User: What chemical problem does this site on the 4-oxalocrotonate tautomerase domain-containing protein from Actinomycetes pose for a 65-residue minibinder?

Target: MPHVTVHLCEDLLDDDSSRAIIHHLTEAVAGVAGGWARPLVVVELFGVPRAHWGLGGTPAVEHVANVTLAVRDRAFDDSVIPDAAARFIAAITDGMLAALGEGIRKNLNVLTLGVPSGRSGVGGEVATWDSTTPSPVP

Starting binder: MSMKLFLEELENAAFDMMKEARAESKKKNGTSDLSPKDSKELNKKIIKVMEDAIEKHEKEEAAKQ

This is the structural model for those sequences.
Amino acid sequence: MPHVTVHLCEDLLDDDSSRAIIHHLTEAVAGVAGGWARPLVVVELFGVPRAHWGLGGTPAVEHVANVTLAVRDRAFDDSVIPDAAARFIAAITDGMLAALGEGIRKNLNVLTLGVPSGRSGVGGEVATWDSTTPSPVP
Amino acid sequence: MSMKLFLEELENAAFDMMKEARAESKKKNGTSDLSPKDSKELNKKIIKVMEDAIEKHEKEEAAKQ
């Protein structure tokens, strides 16, 4: 399941902005991976006081948000999704700008992480997706 | 198997279908790039596979009582 974690300045987080961010980031991920992914996208939002953003040992009060996308590393296989990392970064950036305004662009970071087979688990069960593991889907 | 773990396995199947569709496109059309129409059709096929598998899984879990 694509997992999107957003840390943003808490004074920007309210009922309206939270709904907008969840919507636009869900659409951003689904637009790259495919509409089948839309119901599987998880978005979690964490408000951070501006004084709690450290950069170089001091508060970076101008910073707005960090967004991390974690997906199976297969998403970054060009034979599956061409140029996926660049497309995810662009789509997530555009989604955040749509939710919070163009003015946040220079203070927004996006990371994409490919999770290797055997590095994801649910209820203590390890998930695998390498070519040597049969699919449980009949 | 928990529903969440089952859904993660369906994601793997979706990636397989995407890879296969791009390989087939290269054989038939000379390019791995899907047209917007073919991309929408692939997405519908993936959704159908996932829905059918979820329904079967739910029936099997209910049968275990």

Advisor: The binder must cover greasy surface while accommodating charges and backbone groups that water would otherwise satisfy. Its first helix runs past the target's positive Arg72 and Arg74 and a loop containing Val80, and both its helices meet target Trp36. All structures and outcomes discussed here are computed, so they are plausible but unconfirmed by measurement.

User: The first candidate changes the binder's leucine 10 to phenylalanine, asparagine 43 to threonine and methionine 50 to serine. What happens?

Advisor: Computed binding goes down. Binder Phe10 trades target Val137 for Trp36, but in the second helix, binder Ser50 lets go of that tryptophan and Thr43 loses the hydrogen bonds to the target backbone at Gly35 and Trp36. Those losses may outweigh the new aromatic contact. The start remains the running best.

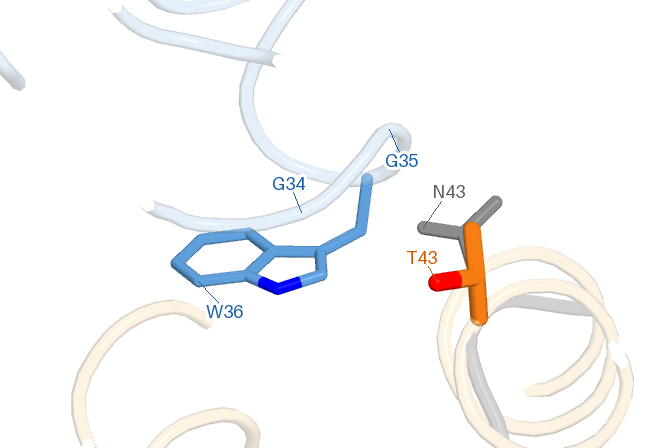
Asparagine 43 to threonine beside target Gly35 and Trp36, with the old side chain gray, the new one orange and target residues blue. Throughout, dashed lines are the polar contacts of just the one model drawn; the text counts only contacts that most of the models share.

User: What about isoleucine 46 to proline with lysine 56 to asparagine?

Advisor: The pair is predicted to be very harmful, and the binder cannot be placed reliably. In the running best, binder Ile46 rests against target Trp36, while Lys56 only grazes the target. Proline lacks a backbone amide hydrogen and may disrupt the second helix.

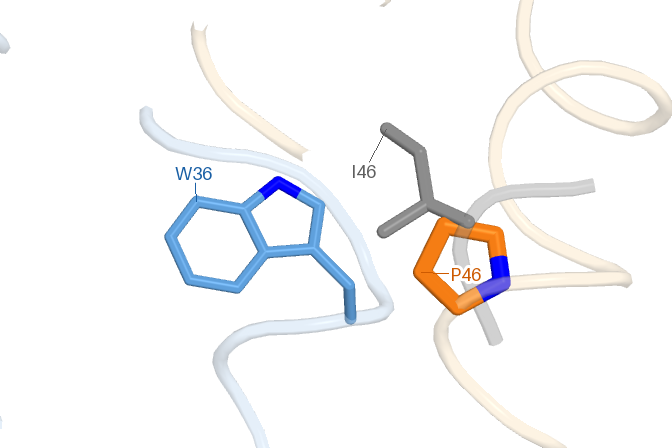
Isoleucine 46 to proline beside target Trp36.

User: And glutamate 9 to isoleucine with asparagine 43 to aspartate?

Advisor: Predicted affinity rises, making this the running best. Both positions keep their partners: binder Ile9 lies against target Pro136, and binder Asp43 bonds to the backbone of target Gly35 and Trp36. Binder Glu8 also gains a hydrogen bond to target Met1. Isoleucine may suit the nonpolar proline ring, and a carboxylate may accept hydrogen bonds more strongly, but their effects cannot be separated.

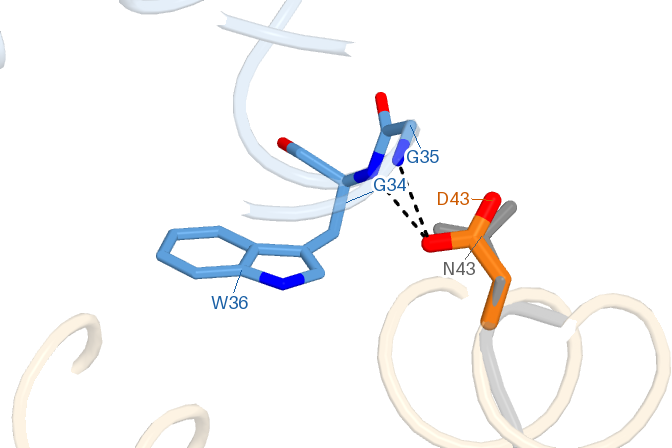
Asparagine 43 to aspartate beside target Gly34, Gly35 and Trp36.

User: From there, how do leucine 10 to tryptophan and aspartate 43 to serine fare?

Advisor: They are disfavored by the calculation. Binder Trp10 reaches target Trp36 and Leu40, where leucine hardly met the target at all. However, binder Ser43 bonds only to target Gly35, losing the bond to Trp36. Added bulk again seems a poor exchange for backbone hydrogen bonding.

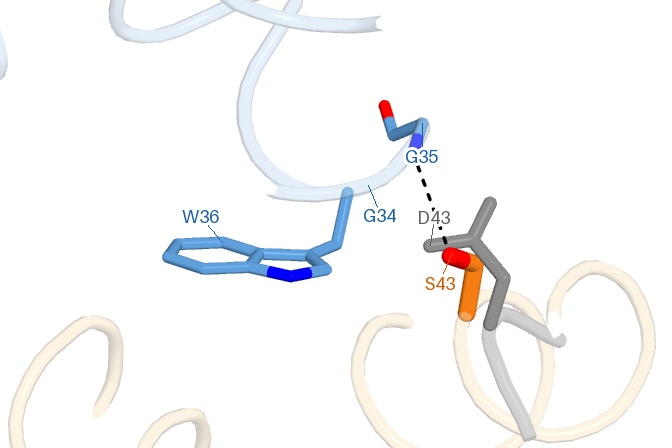
Aspartate 43 to serine beside target Gly35 and Trp36.

User: What follows from leucine 5 to tyrosine and isoleucine 46 to alanine?

Advisor: Predicted affinity falls. Early in the first helix, binder Leu5 lies against target Glu125 and Ala127, whereas tyrosine finds no lasting partner. Binder Ala46 still meets target Trp36, though its lone methyl group probably covers less of the ring.

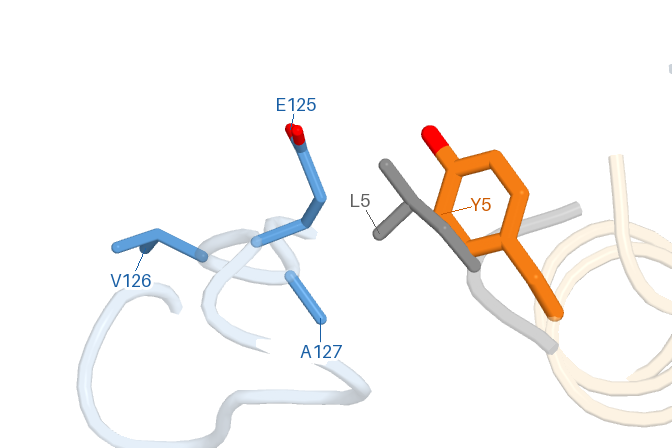
Leucine 5 to tyrosine near target Glu125, Val126 and Ala127.

User: How about asparagine 12 to glutamate with lysine 19 to glutamine?

Advisor: Computed binding is about level, so the running best stays. Binder Glu12 replaces hydrogen bonds to target Arg74 with salt bridges to both arginines, and binder Gln19 adds hydrogen bonds to target Arg74 and Ser79. The new bonds may only repay the lost ones and the cost of shedding water.

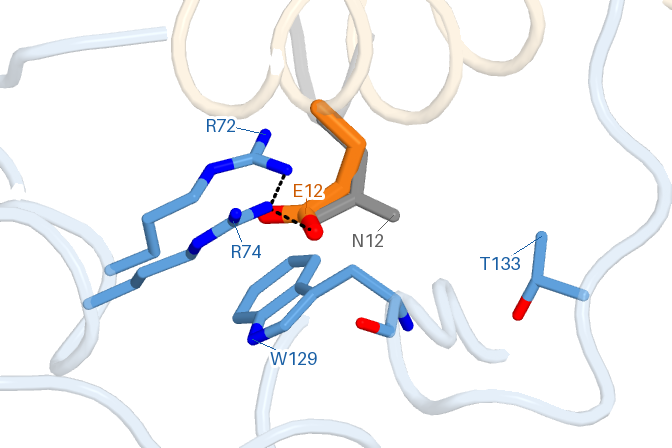
Asparagine 12 to glutamate near target Arg72, Arg74 and Trp129.

User: Take glutamate 11 to phenylalanine, asparagine 12 to arginine and lysine 19 to leucine.

Advisor: This candidate is strongly disfavored by the calculation, which finds no dependable bound arrangement. The mutations remove binder Glu11, which pairs with target Arg72, and binder Asn12, which bonds to target Arg74. Losing an acid while adding a positive charge beside two arginines plausibly causes repulsion.

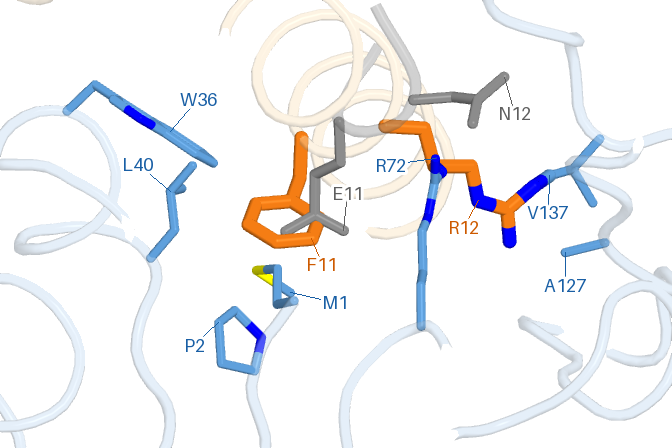
Glutamate 11 to phenylalanine and asparagine 12 to arginine, with target Met1, Trp36, Leu40 and Arg72.

User: What of glutamate 11 to tyrosine and asparagine 12 to tyrosine?

Advisor: The result is inferior by the score. Binder Tyr11 still touches target Trp36, Leu40 and Arg72, but loses the salt bridge and the bond to target Met1's backbone. Binder Tyr12 lies against target Arg74 and Trp129 without asparagine's hydrogen bonds. Aromatic contact apparently cannot replace all these polar links.

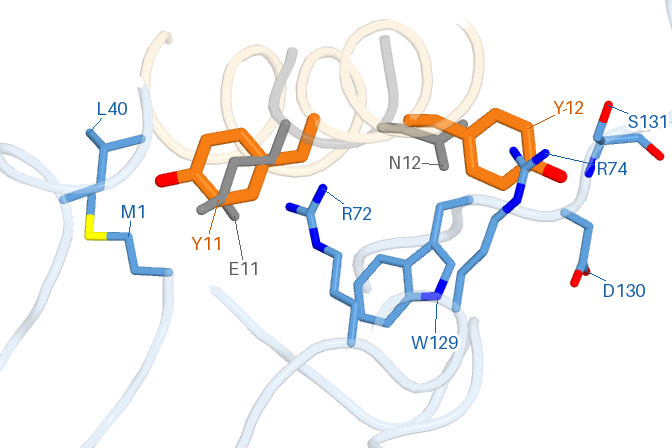
Glutamate 11 to tyrosine and asparagine 12 to tyrosine near target Met1, Arg72, Arg74 and Trp129.

User: And glutamate 11 to glutamine, asparagine 12 to threonine and lysine 19 to arginine?

Advisor: Together they are predicted to be harmless, but bring no gain and are not kept. Binder Gln11 loses the salt bridge to target Arg72, while binder Thr12 bonds to that arginine instead of Arg74. Binder Arg19 pairs with target Asp77, though close to the positive target Arg74. The lost bridge thus seems dispensable when other polar links form.

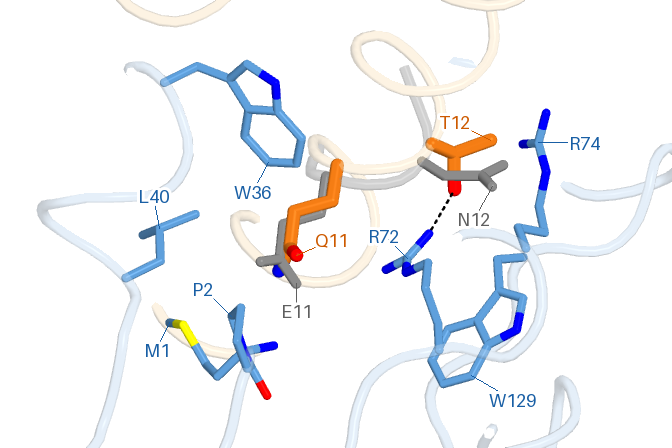
Glutamate 11 to glutamine and asparagine 12 to threonine near target Trp36, Arg72 and Arg74.

User: What do leucine 5 to methionine and phenylalanine 15 to leucine do?

Advisor: Computed binding goes up, and both enter the running best. Binder Met5 keeps target Glu125 and Ala127 and adds Val122. Midway along the first helix, binder Leu15 gives up target Ala75 but stays among Trp36, Val80 and the arginines. Methionine's reach, leucine's smaller size or both could be responsible.

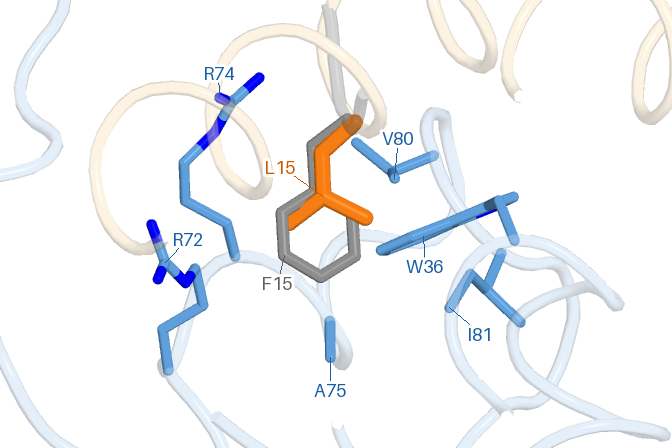
Phenylalanine 15 to leucine among target Trp36, Arg72, Arg74 and Val80.

User: Consider alanine 13 to leucine, lysine 19 to isoleucine and isoleucine 46 to valine.

Advisor: The set is predicted to be harmful. Binder Leu13 only skims the target, and binder Ile19 keeps lysine's partners, target Ser79 and Val80. Binder Val46 still meets target Trp36, but binder Asp43 loses its bond to that residue's backbone, perhaps because the second helix sits differently.

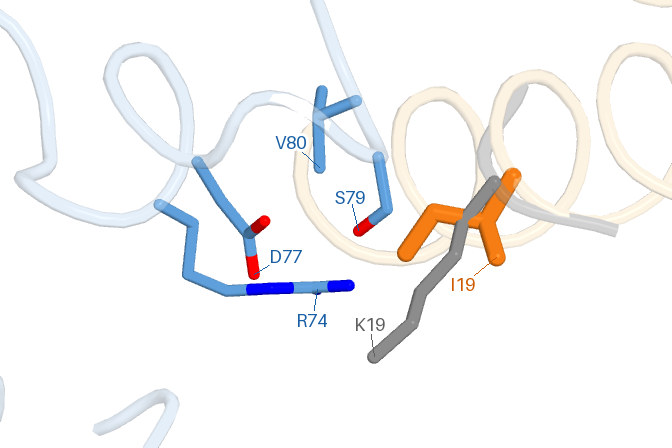
Lysine 19 to isoleucine near target Ser79 and Val80.

User: How do lysine 4 to phenylalanine, methionine 5 to lysine and glutamate 11 to isoleucine compare?

Advisor: They are inferior by the score. Binder Phe4 gains target Met1, and binder Lys5 forms a salt bridge with target Glu125 but leaves Val122 and Ala127. Binder Ile11 cannot make glutamate's polar links to target Met1 and Arg72. The losses at either position may explain the decline.

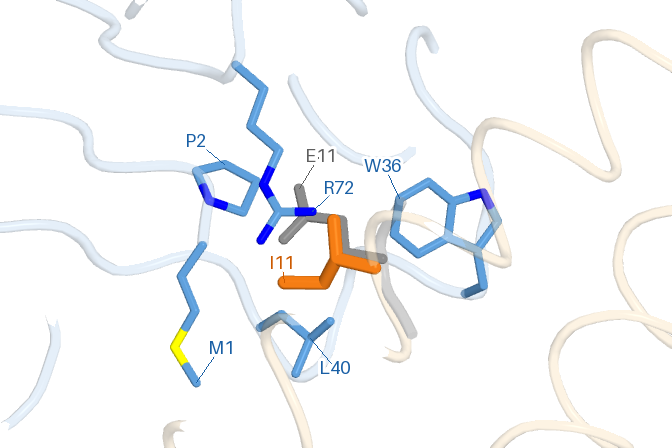
Glutamate 11 to isoleucine near target Met1, Trp36 and Arg72.

User: What about asparagine 12 to aspartate, serine 25 to asparagine and aspartate 38 to glutamine?

Advisor: This combination is predicted to be helpful and becomes the running best. Binder Asp12 forms salt bridges with target Arg72 and Arg74 while keeping the backbone hydrogen bond with Arg74, which the longer glutamate lost. Binder positions 25 and 38 have no stable target partner before or after, so aspartate is the likeliest cause, though it is not tested alone.

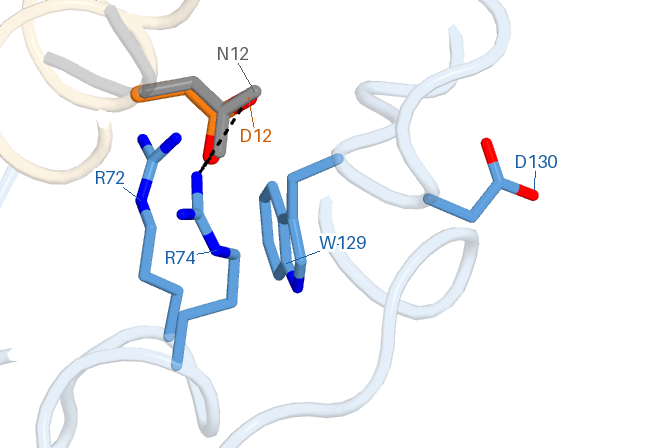
Asparagine 12 to aspartate near target Arg72, Arg74 and Trp129.

User: And methionine 5 to leucine with isoleucine 46 to alanine?

Advisor: Predicted affinity falls sharply. Binder Leu5 keeps target Glu125 but loses Val122 and Ala127, and binder Ala46 offers target Trp36 less surface. Binder Met18 also slips off target Ile81, suggesting that the disturbance spreads.

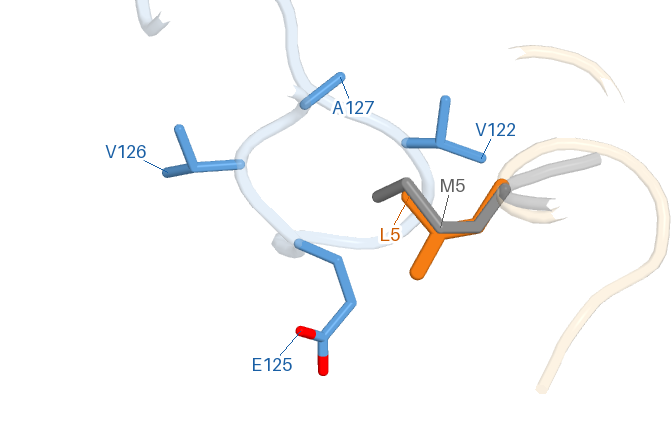
Methionine 5 to leucine near target Val122, Glu125 and Ala127.

User: Suppose leucine 15 to phenylalanine accompanies isoleucine 46 to alanine.

Advisor: That candidate is far inferior by the score. Binder Phe15 regains target Ala75 and binder Ala46 still touches target Trp36, while binder Met5 loses target Ala127. Since phenylalanine keeps all of leucine's partners, suspicion falls on the alanine, although crowding by the ring is also possible.

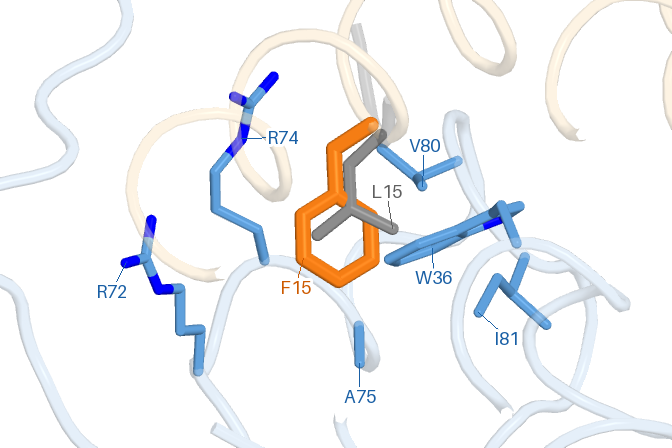
Leucine 15 to phenylalanine among target Trp36, Arg74, Ala75 and Val80.

User: What happens with serine 39 to glutamate and isoleucine 46 to alanine?

Advisor: Computed binding goes down steeply. Binder position 39, in the second helix, has no lasting target contact in either form. This is the clearest hint that isoleucine's bulk against target Trp36 matters, even though alanine still touches it.

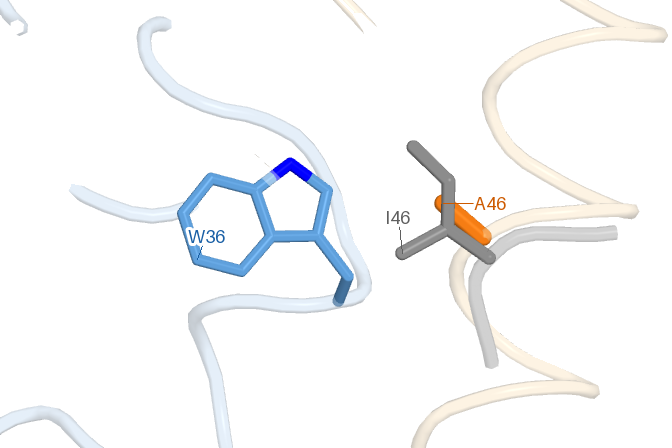
Isoleucine 46 to alanine beside target Trp36.

User: And arginine 22 to serine with isoleucine 46 to valine?

Advisor: The calculation disfavors them. Binder Arg22 reaches from the first helix to bond with the backbone of target Asp78 and Ser79 and lie against Pro82, whereas the short serine only brushes that loop. Binder Val46 stays on target Trp36 with one carbon fewer. Either shortening could contribute.

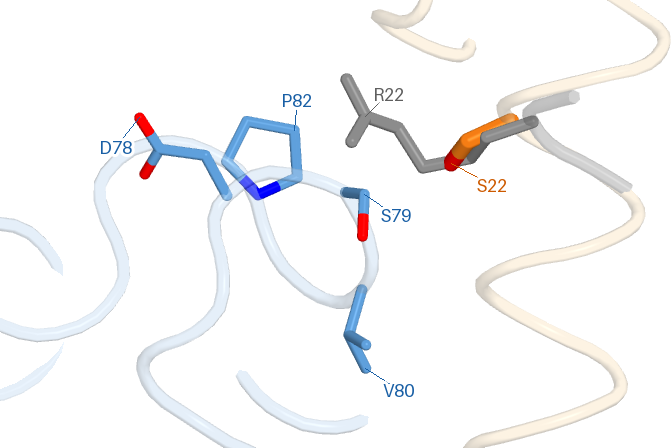
Arginine 22 to serine near target Asp78, Ser79, Val80 and Pro82.

User: How about glutamate 11 to valine, leucine 15 to tryptophan and methionine 18 to isoleucine?

Advisor: They are predicted to be very harmful. Binder Val11 loses the polar links to target Met1 and Arg72. Binder Trp15 reaches target Ala33, Ala75 and Ile81 but leaves Arg72, and binder Ile18 trades target Ile81 for Val80. The large ring may crowd the center of the interface just as its polar support weakens.

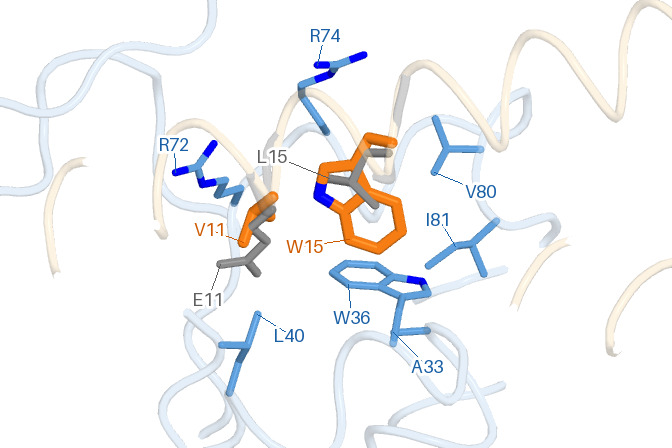
Leucine 15 to tryptophan and glutamate 11 to valine near target Ala33, Trp36, Arg72 and Ile81.

User: Which design is best overall, and what does this target want?

Advisor: The best design, far superior to the start by the score, is: MSMKMFLEILEDAALDMMKEARAENKKKNGTSDLSPKQSKELDKKIIKVMEDAIEKHEKEEAAKQ

It carries leucine 5 to methionine, glutamate 9 to isoleucine, asparagine 12 to aspartate, phenylalanine 15 to leucine, serine 25 to asparagine, aspartate 38 to glutamine and asparagine 43 to aspartate.

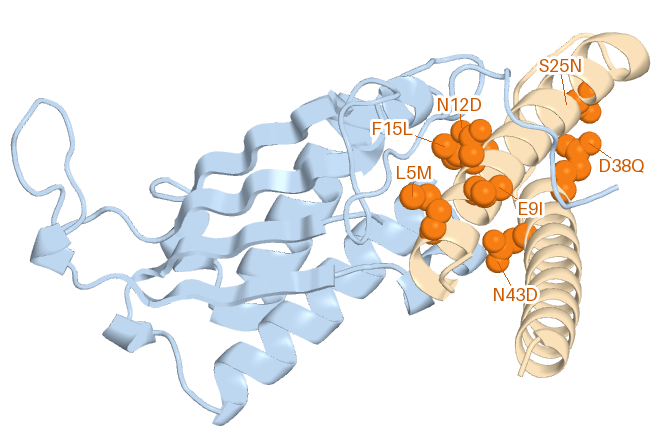
The final complex, with the target pale blue, the binder pale orange and side chains that differ from the start as orange spheres.

Because the mutations come in groups, individual preferences are inferences. The predictions favor nonpolar cover for target Trp36 from binder Leu15, Met18, Met50 and especially Ile46, with binder Met5 and Ile9 against the target's loops. They favor acids facing target Arg72 and Arg74, notably the short binder Asp12 alongside Glu8, Glu11 and Asp16, although glutamine at 11 is tolerated in one combination. They also favor hydrogen bonds to the target backbone from binder Asp43 and Arg22.

In the binder, the predictions argue against proline or smaller side chains at 46, nonpolar or aromatic ones at 11, arginine or tyrosine at 12, aromatic rings at 10 and 15, and serine or threonine at 43.